The target is a bacterial Knr4/Smi1-like domain-containing protein.

Target sequence: MEISAGNLHFGIDLIPIFEESRKGLVDICYPNYDNPYDKIFHNKLVFQELDNGDLLAIDLEKESYGKVVYLSHDGSDLHGYVMANSFAEFLEEYTKLGCVGGEDWQWEVFTNNHTTPIDSTCENAKKWLELMR

Starting nanobody, numbered sequentially: EVQLVESGGGVVQPGGSLRLSCAASGSVYHIAAMAWYRQAPGKQRELVALIKHNGDTESADSVKGRFTISRVNAKDTVYLQMNSLRPEDTALYYCYMEQFRNLIKREYWGQGTLVTVSS

This is the structural model for those sequences.
């Protein structure tokens, strides 16, 4: 079963393939759990790879379990950023904004200057939705 | 799509040096490893040197102490510094890359650059 939300496409049938590949990615590219950058890739259920190589994931770490987080391939300031407090919240806020895109530059303007998850009610979201009318 | 372009091959005398270059272009993210392989006439292709994502390197026993693989600021470019060259190093040298794309490890090969070591 595949789920589509604008520019995002993910398939529940593909989760086992993503899990196996995610394990290889972490073990080979980001293996050092003591490195803050590498650590953020660990214990994540990746559900989307973006065109720029960045990843969207559900966090499986105990303290942050279930949050949707951004994984940057090149160490952007938004690496590890909490995009939503749950997958359901992510889909709700993302679709309310008209599926602006999953890359950090596309959604970061809706985070109240990097202080909240994606917020479809922020000032920038109000301006954006007026333009989309 | 990814393309690997080798350069720096040529003819040198025994004891000489060459520096091979490989530039990767295209959508290159999450590079697992880059490497140099070589194939001499009548022989199978063999690993010469490899550099992992974390910078760790490996070299074939036949080239240890003489060949050094390195990566520079572009991160999509690797070099093979070849010193103290011997006639048995004569081969077609291939650039190789593994990257994760769509979370699947994929392999890429260059066309090769010829190194000839002769008097």

All structures and binding effects described here come from computation, not measurement.

The first variant makes three replacements in the binder: Y29→I, R101→L and L103→F. In the starting design, Y29 in CDR1 lies against target N52, G53 and H73. In CDR3, R101 forms a salt bridge with target E49, while L103 contacts target F18, V46 and L55. The variant is predicted to bind more weakly than the start. It cannot be placed reliably on the target; losing both an aromatic ring and a salt bridge may contribute.

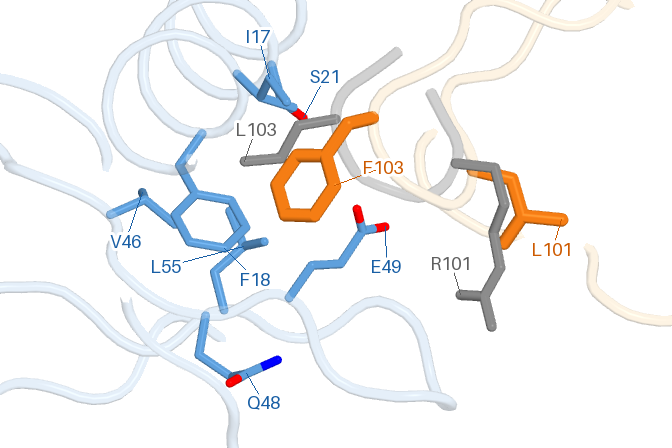
Binder L103→F and R101→L near target F18, V46, E49 and L55, with old side chains gray, new ones orange and target residues blue. Here and below, any dashes link polar atoms that lie close in one sampled model; the text follows the consensus of the predictions, so the two can differ.

Y29→F, I31→S and F100→D come next. Binder I31 only grazes target C29, whereas F100 in CDR3 covers target G24, L25, I28 and C29. This combination scores below the start. Its binding mode is uncertain, but a carboxylate is probably ill suited to F100's nonpolar patch.

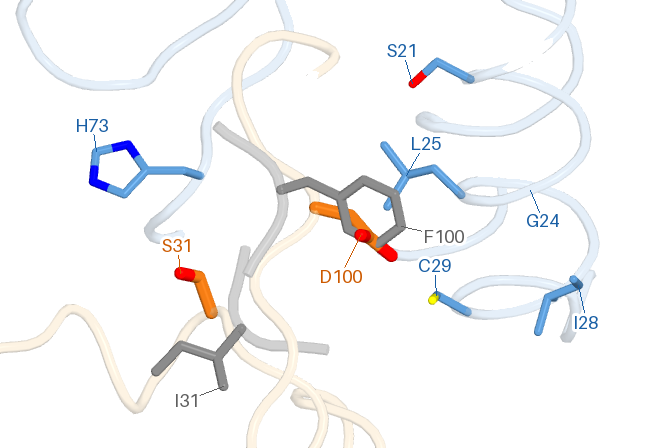
Binder F100→D and I31→S near target G24, L25, I28 and C29.

H53→V changes a CDR2 histidine that touches target C29 and Y30 and hydrogen-bonds to the C29 backbone. The replacement is predicted to stabilize the complex, and the variant becomes the running best. V53 sits against target C29 and P31; binder H30 gains contact with target C29 and L55, while L103 loses L55. A compact nonpolar group may fit here well enough to outweigh the lost hydrogen bond.

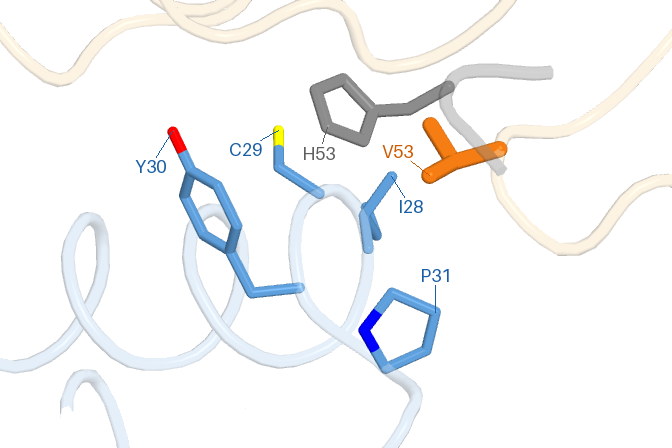
Binder H53→V near target C29, Y30 and P31.

I31→Q, F100→I and R101→H together alter the binder's light touch on target C29, its ring on the L25 patch and its salt bridge to E49. By the model, this variant is far less likely to bind than the running best. No dependable pose emerges. Isoleucine may cover the patch poorly, and mostly neutral histidine is a weak substitute for arginine.

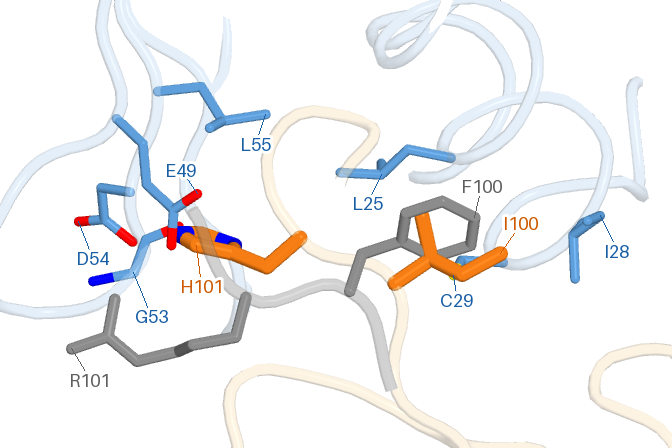
Binder F100→I and R101→H, overlaid on the earlier pose, near target L25, I28, C29 and E49.

Another variant combines V28→T, A32→K and L103→Y. In CDR1, V28 brushes target H73, and A32 brushes target I28 and C29. Binder L103 touches target F18, and its backbone hydrogen-bonds to S21 and E49. The result is far inferior by the score, with no settled placement. Bringing a charge and a hydroxyl to nonpolar surfaces could be costly.

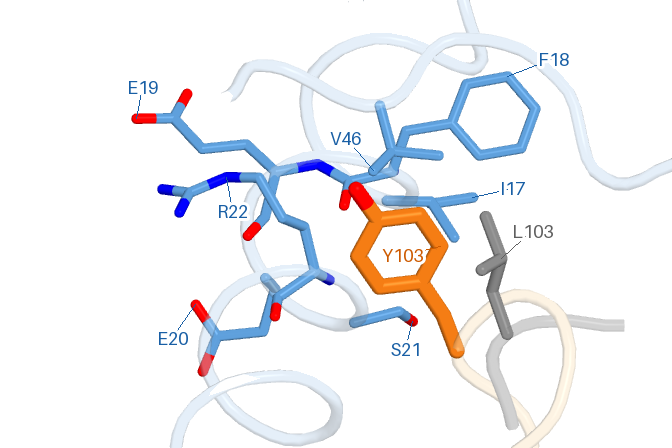
Binder L103→Y, overlaid on the earlier pose, near target F18, S21 and V46.

Y29→F is now paired with E58→D and N102→Y. Binder Y29 here also hydrogen-bonds to the target D51 backbone, E58 in CDR2 has no lasting contact, and the N102 backbone in CDR3 bonds to target E49. The set is predicted to destabilize the complex greatly. The pose is unresolved, so the missing hydroxyl at 29 and the added bulk at 102 are only possible causes.

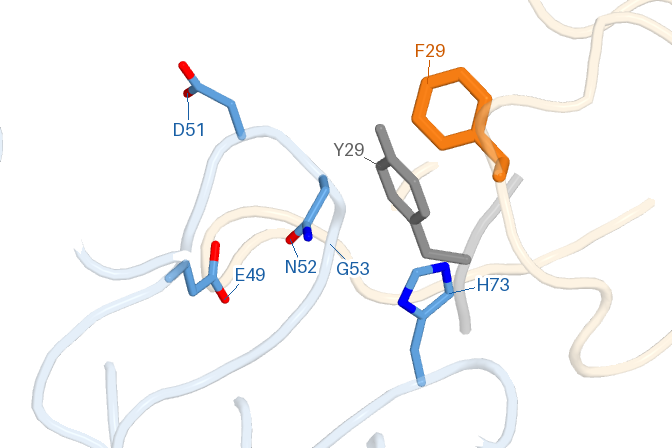
Binder Y29→F near target D51, N52, G53 and H73.

Y29→M, F100→D and L103→N replace the binder side chains facing target H73, L25 and F18, respectively. Predicted binding is much weaker. The model finds no convincing arrangement, plausibly because two rings are gone and two hydrophobic contacts have turned polar.

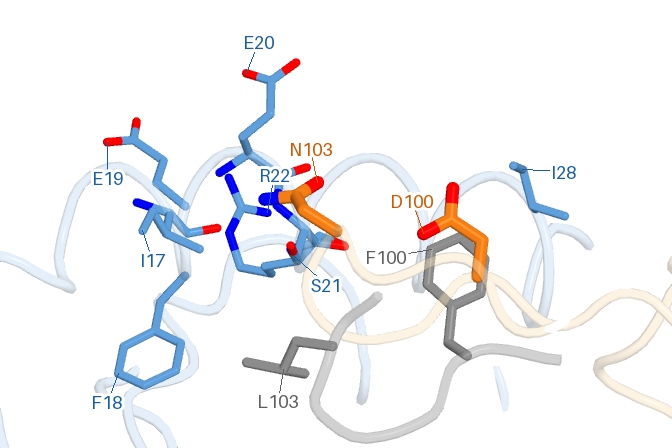
Binder L103→N and F100→D, overlaid on the earlier pose, near target F18, S21 and I28.

A32→L, on its own, enlarges the binder's methyl group at the edge of target I28 and C29. It scores far below the running best and leaves the pose in doubt. Branched leucine may not fit the space beside this target helix.

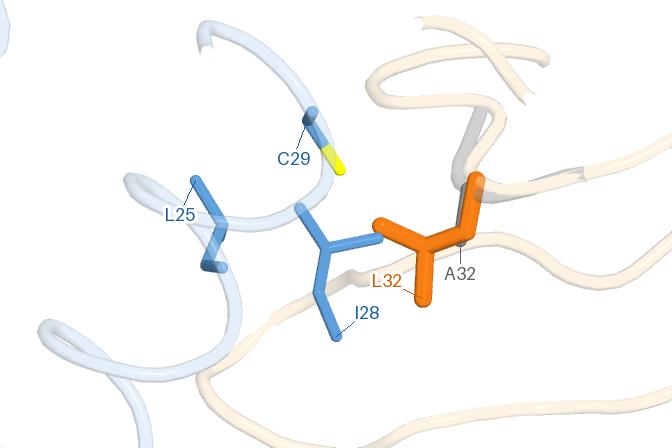
Binder A32→L, overlaid on the earlier pose, near target L25, I28 and C29.

N102→E replaces a binder residue that meets target E49 through its backbone. The score is about level, and the running best stays. E102 keeps the hydrogen bond, though binder H30 loses contact with target C29. A backbone interaction probably explains why even a negative charge is tolerated here.

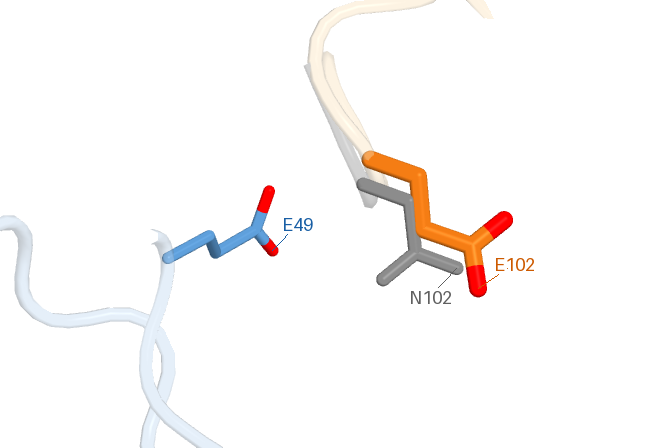
Binder N102→E near target E49.

H30→Q alters a CDR1 histidine that touches target L25, C29, Y30, L55 and H73 and hydrogen-bonds to Y30 and the G53 backbone. This single replacement makes the nanobody far less likely to bind, by the model, and no clear pose remains. Glutamine can form hydrogen bonds, but it probably cannot combine them with the packing of a flat ring.

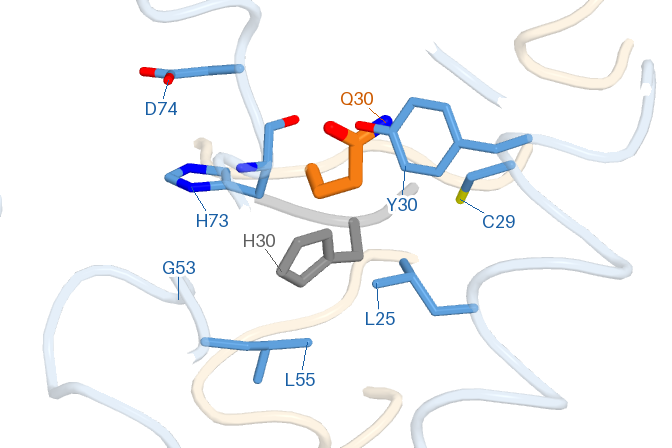
Binder H30→Q near target L25, Y30, G53, L55 and H73.

Within CDR3, F100→Y, R101→F and L103→I change the contacts with target L25, E49 and F18. The variant is predicted to bind much more weakly. Its position on the target is unclear; the lost salt bridge or a hydroxyl on the nonpolar patch might be responsible.

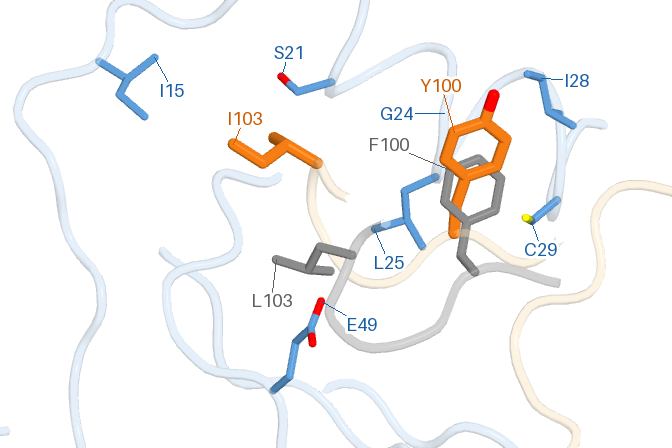
Binder F100→Y and L103→I near target S21, L25, I28 and C29.

Within CDR1, Y29→N, I31→L and A32→G replace the ring against target N52, G53 and H73 and two marginal contacts with target C29. This set falls far below the running best in score, without a trustworthy pose. Asparagine offers less packing surface, and glycine may loosen the loop.

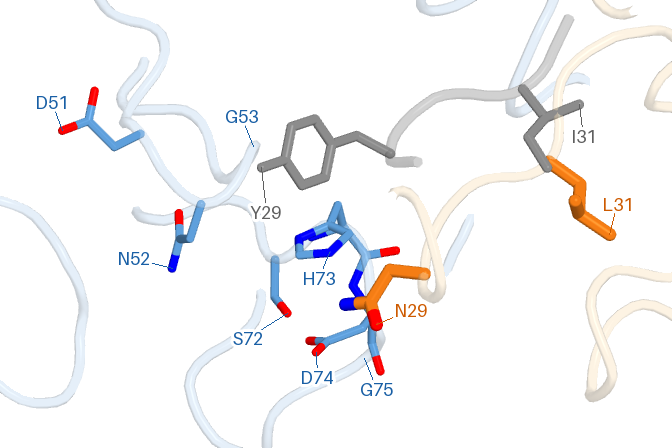
Binder Y29→N and I31→L, overlaid on the earlier pose, near target N52, G53 and H73.

R101→K, L103→F and I104→R change the binder's salt bridge to target E49, its leucine on F18 and a CDR3 residue with no persistent contact. The variant is predicted to bind more tightly and becomes the running best. F103 spreads across target F18, S21, L25, V46, E49 and L55, while K101 only skims E49 and R104 stays clear of the target. Binder Y29 loses its bond to target D51, and H30 its contact with C29.

Broader packing by F103 is a plausible reason, and the salt bridge appears dispensable. Yet L103→F was also in the first variant, so its value may depend on the accompanying replacements.

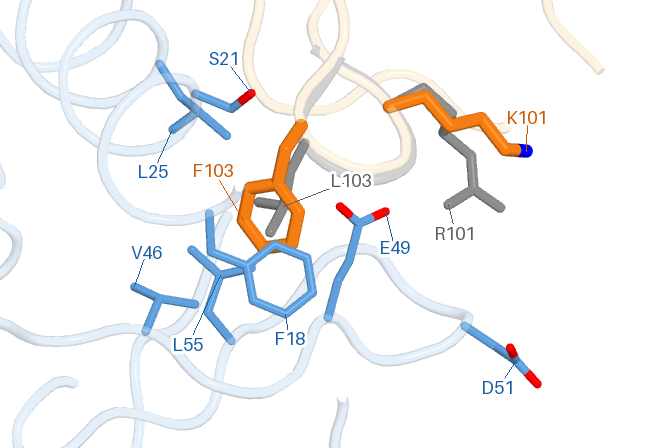
Binder L103→F and R101→K near target F18, L25, V46, E49 and L55.

V53→A trims the binder side chain resting on target C29 and P31. Predicted binding is essentially unchanged, so valine stays. A53 retains only the C29 contact, suggesting that the earlier gain owed more to removing histidine than to reaching P31.

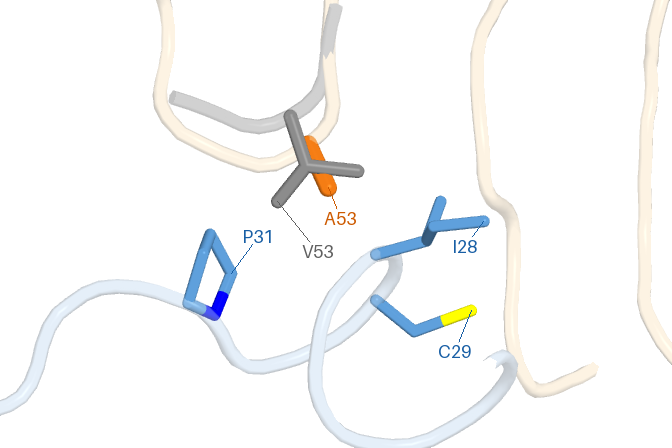
Binder V53→A near target C29 and P31.

Y29→W, A32→M and N102→D are tried together. Binder Y29 now hydrogen-bonds to target E49 and still lies on N52, G53 and H73; A32 grazes target I28 and C29, and the N102 backbone bonds to E49. The variant is superior by the score and takes over as the running best.

W29 keeps the packing without the hydrogen bond, and D102 keeps its backbone bond despite the like charge of target E49. M32 covers target L25, I28 and C29, while F100 shifts from I28 and C29 to V26 and V46. Binder F103 gains target F47, and H30 loses L25. Unbranched, uncharged methionine may fit where leucine did not, although no replacement can be credited alone.

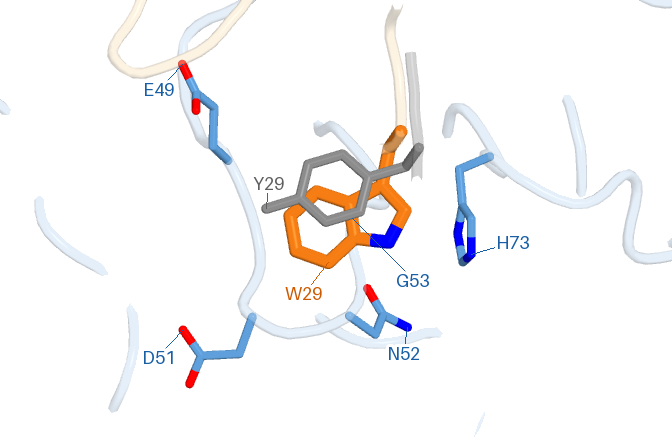
Binder Y29→W near target E49, N52, G53 and H73.

N54→W, F100→Y and F103→K affect CDR2 and CDR3. Binder N54 touches target P31, F100 contacts L25, V26 and V46, and F103 lies along the target strand from V46 to E49. A large destabilization of the complex is predicted, and the variant has no well-defined pose. Polar groups at both phenylalanine sites, or crowding by tryptophan, could explain it.

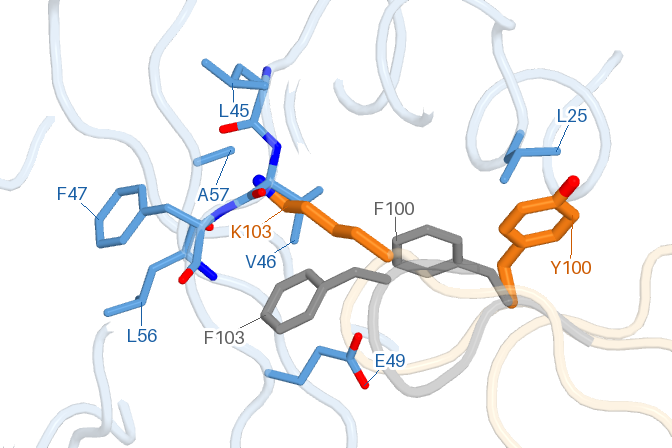
Binder F103→K and F100→Y, overlaid on the earlier pose, near target L25, V46, F47 and E49.

The best design overall carries Y29→W, A32→M, H53→V, R101→K, N102→D, L103→F and I104→R. It scores far above the start, and its predicted interface is moderately confident.

Final sequence: EVQLVESGGGVVQPGGSLRLSCAASGSVWHIMAMAWYRQAPGKQRELVALIKVNGDTESADSVKGRFTISRVNAKDTVYLQMNSLRPEDTALYYCYMEQFKDFRKREYWGQGTLVTVSS

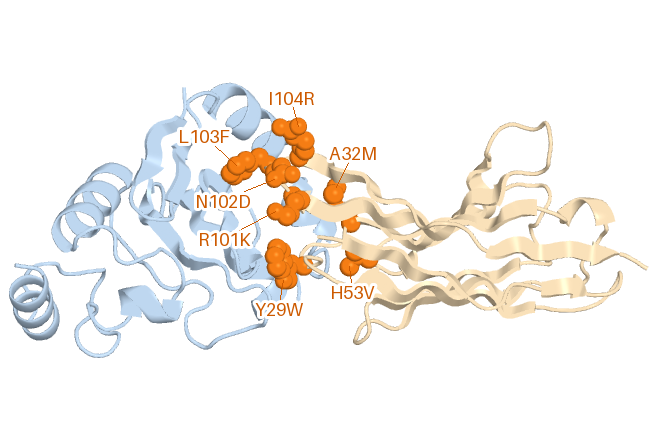
The whole final complex, with the target pale blue, the binder pale orange and side chains that differ from the start as orange spheres.

Against this target, the predictions favor nonpolar packing supported by a few hydrogen bonds. In CDR1, they favor a large aromatic at 29 against target N52, G53 and H73, histidine at 30 bonding to target Y30 and G53, and methionine at 32 on the helix bearing L25, I28 and C29. Binder position 53 suits a small nonpolar side chain beside target C29. In CDR3, phenylalanines at 100 and 103 cover target L25, V26 and the V46 to E49 strand, while the backbones of 102 and 103 bond to E49.

The clearest replacements to avoid are H30→Q and A32→L, each heavily penalized on its own. Replacing F100, placing polar groups at 103 and removing the ring at 29 or the positive charge at 101 also look unfavorable, though these were only tried in combinations.